Designing a nanobody against a GSK3-beta interaction protein

A glutamate projects from a helix of the Microplitis GSK3-beta interaction protein, amid a site that mixes acidic side chains with hydrophobic patches. Every structure and binding outcome here is a computer prediction, not a measurement.

Target sequence: MIHEEKVLDENEWKIEAQAIINDVKNHVLEINISHKLPSTNNKIYLNLTTLEGFKYTIEVSSAGFSIIADQHDTITNTRTQVFETPYGLLDSISEKYRESFGNDLIDKLNNLSDS

Starting nanobody: QVQLQESGGGLVQAGGSLTLSCAVSGLTSSTKTMGWFRQAPGKEREFVAAIRWSDGNTYYTDSVKGRFTISRDNAKNTVFLQMNSLKPEDTAVYYCAASLSGTFLFARKAREWDYWGQGTQVTVSS

In silico complex, binder last:
């Protein structure tokens, strides 16, 4: 094997999920770990409310990030496209995320002009 | 503007130790993870180690676990890589890197790191 993947236990999934939450929280209305849906060694669930006000349940696993419901705290059998990153998922479903994230990136790049 | 400058590289005998330092200027609250990559001649950069500012957690590639330790100065602006039990296969240019992401899930992917130093050569002789 040329590459090694990080194998996560249930507690490690919670830690990494919180790190993702911290990365995107200023670009959504709400994102948190679901307390009603069980996390396991294989997956964890996030509740998302976009800046537009749309609600979703996101399944996070080694396969990636997917929307599994149009409500919080809900599992369905319907699964949409699996995204490799939460940023790609949000980019796909939230125009206001794209605007908010784009403006933040522009501000950070403008700070590179000082020297 | 985040700038990274590595130091502490050099020639060392197999079994020896070396500490790399990365001086960080312009660090902002948006920089959430610091790390080290290395690149041997003819190879792609490979992930070595990372440290997350928010909780101090660390993450290592398997080939360096137990031998290398990433750390930071409590006064900040400096990240270290303590390298022990060095082997000839550790020979590489070592790069300090910084990321705007706090998660380790993508840490092994060099393209997910936002700022890079110029590198410092480490050569381990047998």
């Amino acid at each position: 094997m040329i590459h090694e993947e990080k194998v996560l236990d249930e507690n490690e999934w919670k830690i990494e999920a919180q790190a993702i939450i911290n990365d995107v929280k200023n670009h959504v209305l709400e994102i948190n770990i679901s307390h009603k849906l069980p996390s396991t060694n294989n997956k964890i669930y996030l509740n998302l409310t976009t800046l537009e006000g749309f609600k979703y349940t996101i399944e996070v696993s080694s396969a990636g990030f997917s929307i599994i419901a149009d409500q919080h705290d809900t599992i369905t059998n319907t699964r949409t496209q699996v995204f490799e990153t939460p940023y790609g998922l949000l980019d796909s479903i939230s125009e206001k995320y794209r605007e908010s994230f784009g403006n933040d990136l522009i501000d950070k790049l403008n700070n590179l002009s000082d020297s | 503007q985040v700038q990274l400058q590595e130091s502490g590289g050099g020639l060392v005998q197999a079994g020896g130790s070396l500490t790399l330092s990365c001086a960080v200027s312009g660090l902002t609250s948006s920089t959430k993870t610091m790390g080290w990559f290395r690149q041997a001649p003819g190879k792609e950069r490979e992930f070595v180690a990372a440290i997350r500012w928010s909780d101090g957690n660390t993450y290592y590639t398997d080939s360096v676990k137990g031998r290398f330790t990433i750390s930071r100065d409590n006064a900040k602006n400096t990240v270290f890589l303590q390298m022990n039990s060095l082997k000839p296969e550790d020979t590489a240019v070592y790069y300090c890197a910084a990321s705007l992401s706090g998660t380790f899930l993508f840490a092994r992917k060099a393209r997910e790191w936002d700022y890079w130093g110029q590198g410092t050569q480490v050569t381990v002789s047998s």

Numbering runs sequentially along each chain, not by an antibody scheme. Each variant mutates the parent sequence, meaning the best nanobody so far.

Gly102, in the binder's CDR3 loop, hydrogen-bonds through its backbone to target Asp23. What's the verdict on Gly102 to Trp?

Result: Unfavourable, with much weaker predicted binding. No reliable bound arrangement emerges, probably because an indole cannot fit where the loop runs so close to the helix.

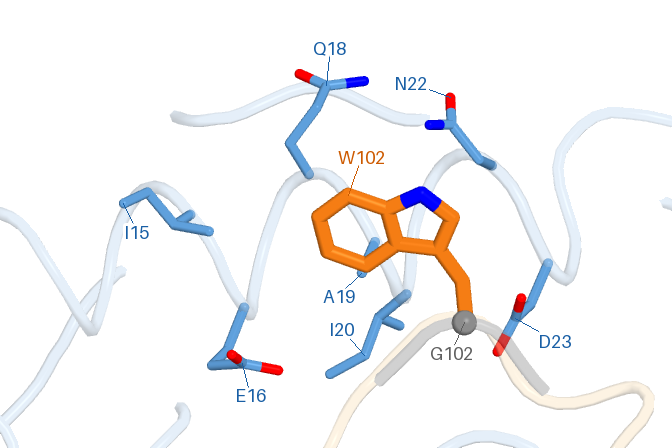
Gly102 to Trp, laid onto the parent's pose near target Ala19 and Asp23, with the old residue gray, the new one orange and target residues blue. In every panel, a dashed line is a polar contact in that particular model; a bond that most other predictions lack is treated as absent in the text.

Binder Arg108 rests against target Glu4 and hydrogen-bonds to its backbone. Does the Arg108 to His variant gain or lose affinity?

Result: Neither; predicted affinity is about the same, and the parent sequence stays. Histidine makes no lasting contact, so the link to Glu4 seems dispensable.

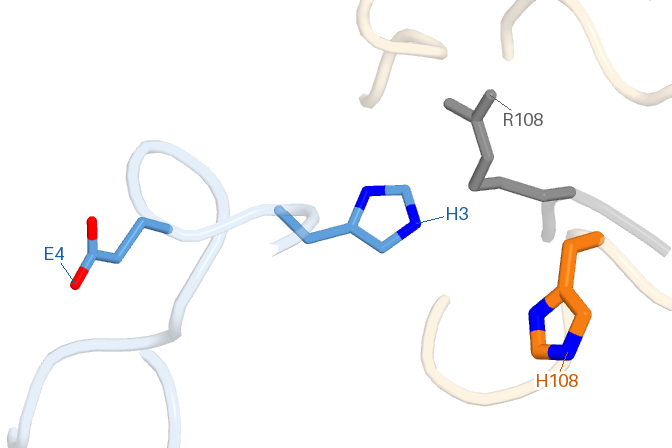
Arg108 to His beside target His3 and Glu4.

Arg52, in CDR2, forms a salt bridge with target Glu16, the helix glutamate. How does Arg52 to Met change affinity?

Result: It probably lowers it sharply. The binder's placement becomes uncertain. Methionine is long but uncharged, which suggests that pairing with the carboxylate matters here.

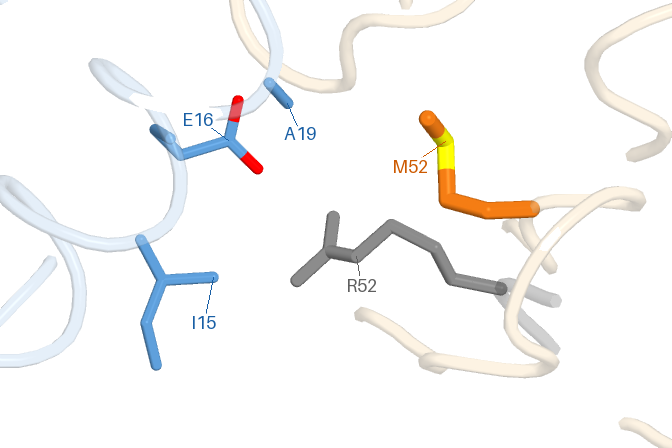
Arg52 to Met beside target Ile15, Glu16 and Ala19.

Binder Ser101 hydrogen-bonds to target Asp23 and Tyr87, while the Gly102 backbone also meets Asp23. Are Ser101 to Leu and Gly102 to Ser together likely to make the binder stickier?

Result: Yes, likely stickier, and this becomes the parent sequence. Leu101 lies against target Thr85, Pro86 and Tyr87. Ser102 keeps the backbone bond, adds a side-chain bond to Asp23 and touches target Ala19. The pair may divide the work, one covering nonpolar surface and the other satisfying the acid, though neither can be credited alone.

The binder also shifts. Its Leu100 backbone now bonds to Tyr87, its Lys32 loses a salt bridge with Asp23, and its Phe106 leaves target Thr85 and Pro86 for Ser62 and Gly64.

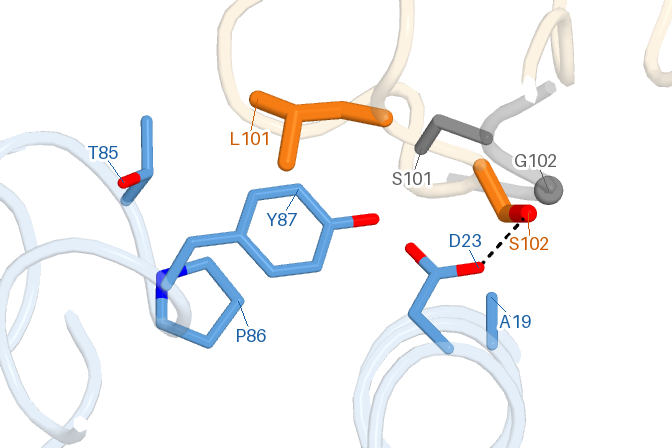
Ser101 to Leu and Gly102 to Ser among target Ala19, Asp23, Thr85, Pro86 and Tyr87.

Next to Ser102, which meets target Ala19 and Asp23, binder Thr103 hydrogen-bonds to target Glu16 and leans on Ile20. What's the verdict on Ser102 to Asn with Thr103 to Ser?

Result: Unfavourable, with far weaker computed binding and no dependable pose. Asparagine may crowd the helix, or serine may lack a methyl group needed against Ile20.

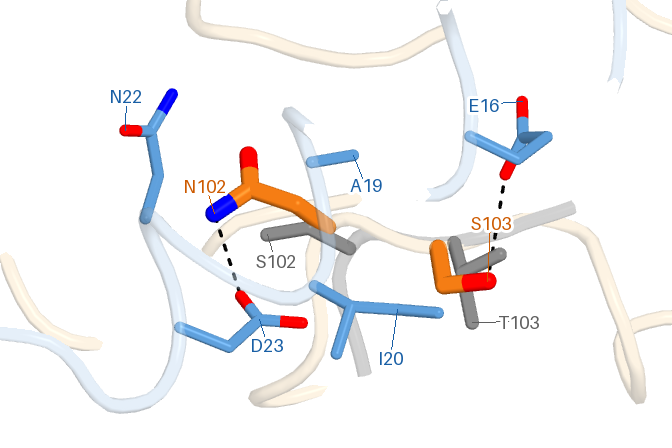
Ser102 to Asn and Thr103 to Ser near target Glu16, Ala19, Ile20 and Asp23.

Binder Glu112, in CDR3, sits near target Glu84. Does the Glu112 to Ser variant gain or lose affinity?

Result: It gains a great deal of predicted affinity and becomes the parent sequence. Serine has no stable target contact, so the likely benefit is relief of repulsion between two acids. Elsewhere, Leu27 in CDR1 now reaches target Leu109 and Leu112, which may also help.

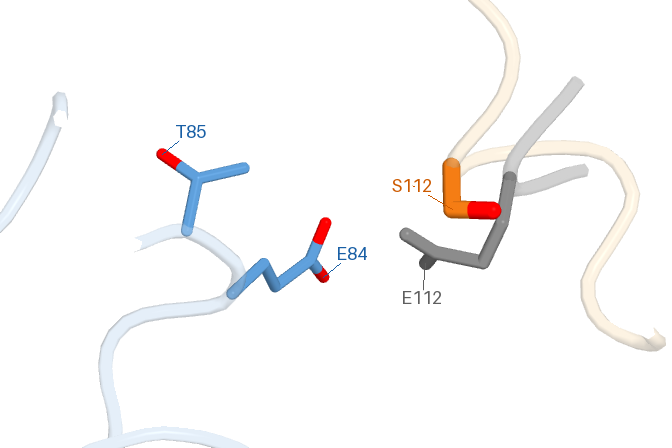
Glu112 to Ser near target Glu84 and Thr85.

Binder Leu101 covers target Thr85, Pro86 and Tyr87, and binder Lys109 hydrogen-bonds to the backbone of target Ser62. How does Leu101 to Ser with Lys109 to Arg change affinity?

Result: It probably lowers it. Arg109 keeps the Ser62 bond and adds a salt bridge to target Glu5, and binder Arg108 bonds to the target's Glu4 backbone. Ser101, however, only grazes Asp23 and Tyr87. The added polar contacts seem not to repay the lost leucine packing.

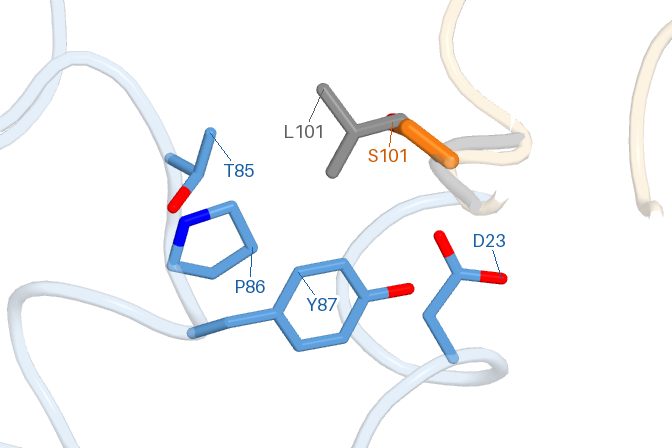
Leu101 to Ser near target Asp23, Thr85, Pro86 and Tyr87.

The parent sequence thus keeps Leu101 against target Thr85, Pro86 and Tyr87. Is Leu101 to Phe likely to make the binder stickier?

Result: No, likely much less sticky. The complex cannot be modelled with confidence. Hydrophobicity alone appears insufficient, and a rigid ring may not fit where leucine does.

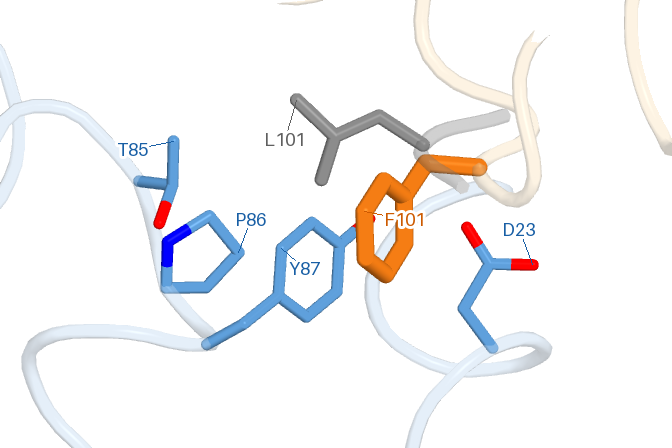
Leu101 to Phe near target Asp23, Thr85, Pro86 and Tyr87.

Binder Arg52 pairs with target Glu16 and touches Ala19, while binder Phe104 lies on Glu16 and bonds to it through the backbone. What's the verdict on Arg52 to Ser with Phe104 to Lys?

Result: Unfavourable, with much weaker predicted binding and no trustworthy placement. Losing the salt bridge could explain this, as with methionine earlier. The new lysine apparently cannot stand in for it and may carry its own cost.

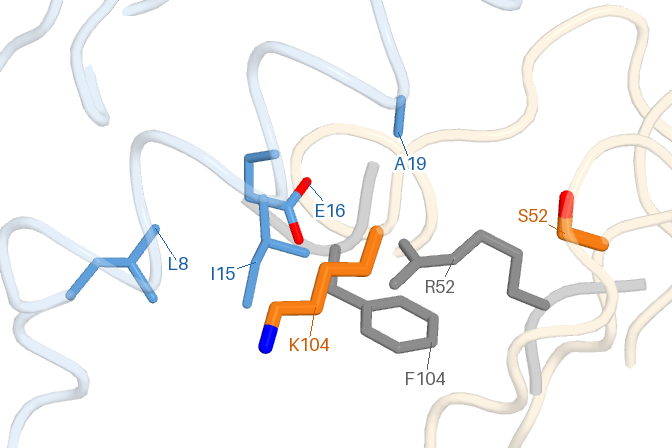
Arg52 to Ser and Phe104 to Lys near target Leu8, Ile15, Glu16 and Ala19.

Binder Leu100 and Phe104 offer backbone hydrogen bonds to target Tyr87 and Glu16 respectively, and Phe104 also rests on that glutamate. Does a variant with Leu100 to Met and Phe104 to Leu gain or lose affinity?

Result: It gains predicted affinity and becomes the parent sequence. Both backbone bonds persist, while the packing between position 104 and Glu16 disappears. These contacts do not explain the gain.

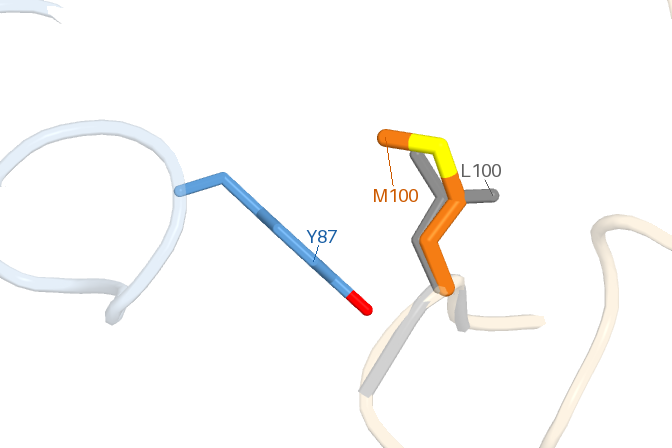
Leu100 to Met beside target Tyr87.

Asn57, in CDR2, just brushes target Ile15, while binder Ser102 sits against target Ala19 and bonds to Asp23. How does Asn57 to Arg with Ser102 to Tyr change affinity?

Result: It probably lowers it greatly, leaving no clear binding mode. Tyrosine may crowd the helix as tryptophan seemed to, although the arginine could contribute.

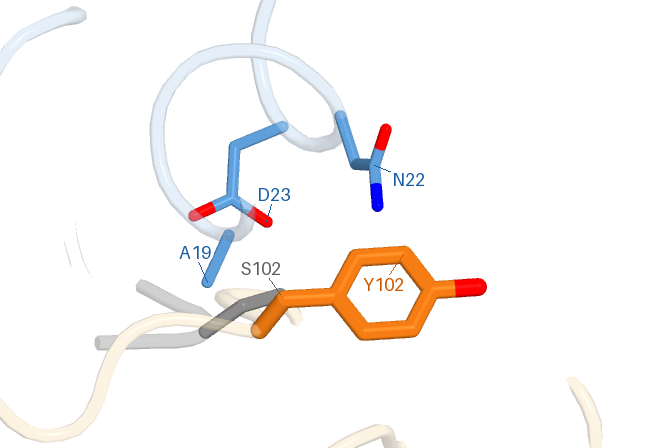
Ser102 to Tyr near target Ala19, Asn22 and Asp23.

Binder Thr103 engages target Glu16 and Ile20, and Asn57 still skims target Ile15. Is Asn57 to Arg with Thr103 to Ile likely to make the binder stickier?

Result: No, likely far less sticky, with an uncertain pose. Isoleucine has no hydroxyl for Glu16, a plausible cause. Yet Arg57 is shared with the previous variant, so it remains a suspect too.

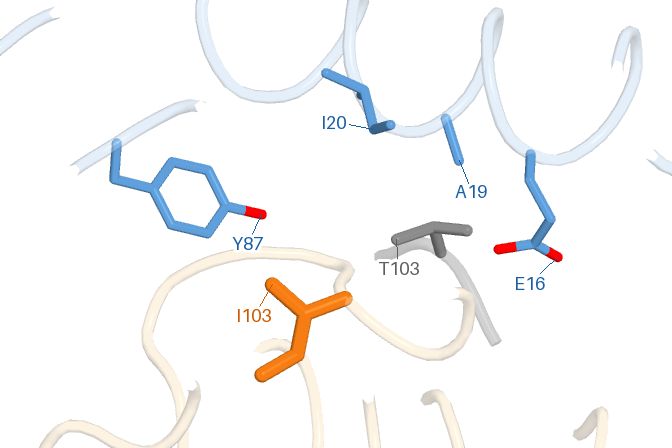
Thr103 to Ile among target Glu16, Ala19, Ile20 and Tyr87.

Binder Phe106 nestles against target Ser62, Gly64 and Phe65, and binder Arg111 forms a salt bridge with target Glu84. What's the verdict on Phe106 to Trp with Arg111 to Glu?

Result: Unfavourable, with much weaker modelled binding. Trp106 touches target Ile20 and Val60 as well as Gly64 and Phe65, and bonds to the Ser62 backbone. Glu111 has no steady partner, and binder Leu27 loses target Leu112. Reversing the charge near Glu84 may outweigh the broader packing, though tryptophan's own effect is unknown.

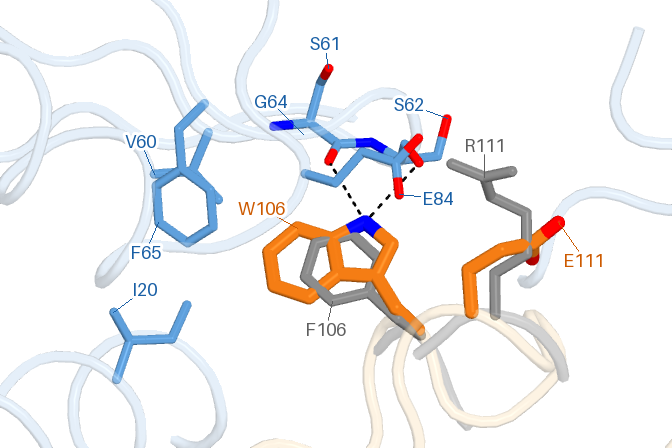
Phe106 to Trp and Arg111 to Glu with target Ile20, Val60, Ser62, Phe65 and Glu84.

Tyr59, in CDR2, makes only glancing contact with target Glu5. Does the Tyr59 to Pro variant gain or lose affinity?

Result: Neither; predicted affinity is roughly unchanged, and the mutation is not kept. Proline makes no persistent contact, suggesting that this edge contributes little.

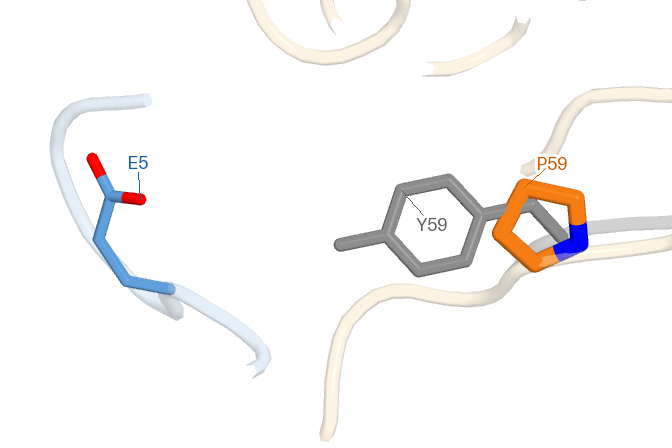
Tyr59 to Pro near target Glu5.

Binder Ser102 meets target Ala19 and Asp23, and binder Arg111 pairs with target Glu84. How does Ser102 to Thr with Arg111 to Lys change affinity?

Result: It probably lowers it steeply, and no convincing complex forms in the model. Both mutations look conservative, but an extra methyl may crowd the helix, or lysine may reach Glu84 less well.

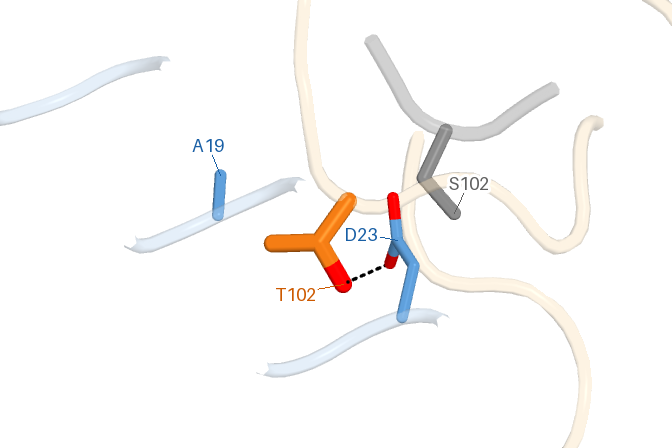
Ser102 to Thr beside target Ala19 and Asp23.

The best design carries Leu100 to Met, Ser101 to Leu, Gly102 to Ser, Phe104 to Leu and Glu112 to Ser. It is predicted to bind far better than the start, through a confidently modelled interface.

Final nanobody: QVQLQESGGGLVQAGGSLTLSCAVSGLTSSTKTMGWFRQAPGKEREFVAAIRWSDGNTYYTDSVKGRFTISRDNAKNTVFLQMNSLKPEDTAVYYCAASMLSTLLFARKARSWDYWGQGTQVTVSS

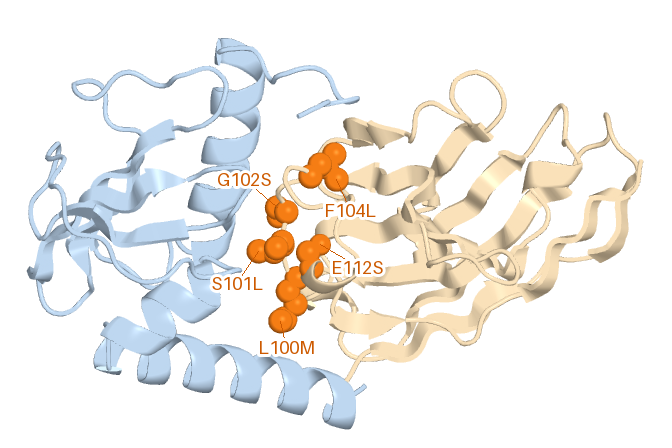
The final complex, with the target pale blue, the binder pale orange and side chains that differ from the start as orange spheres.

The predictions favour a binder that complements this target's acids: Arg52 and the Thr103 hydroxyl for Glu16, a small Ser102 for Asp23, and Arg111 with a neutral Ser112 near Glu84. Single mutations support Arg52 and Ser112 most directly, while the other three rest on contacts and paired changes.

Around these, the favoured design places Leu101 on target Thr85, Pro86 and Tyr87, Leu105 on target Trp13, Phe106 by target Phe65, and Leu27 against target Leu109 and Leu112. Binder Met100 and Leu104 bond through their backbones, and positions 59 and 108 tolerate the substitutions tried. The predictions argue against bulk at binder position 102, an aromatic ring at 101, losing the charge at 52, and any acid facing target Glu84.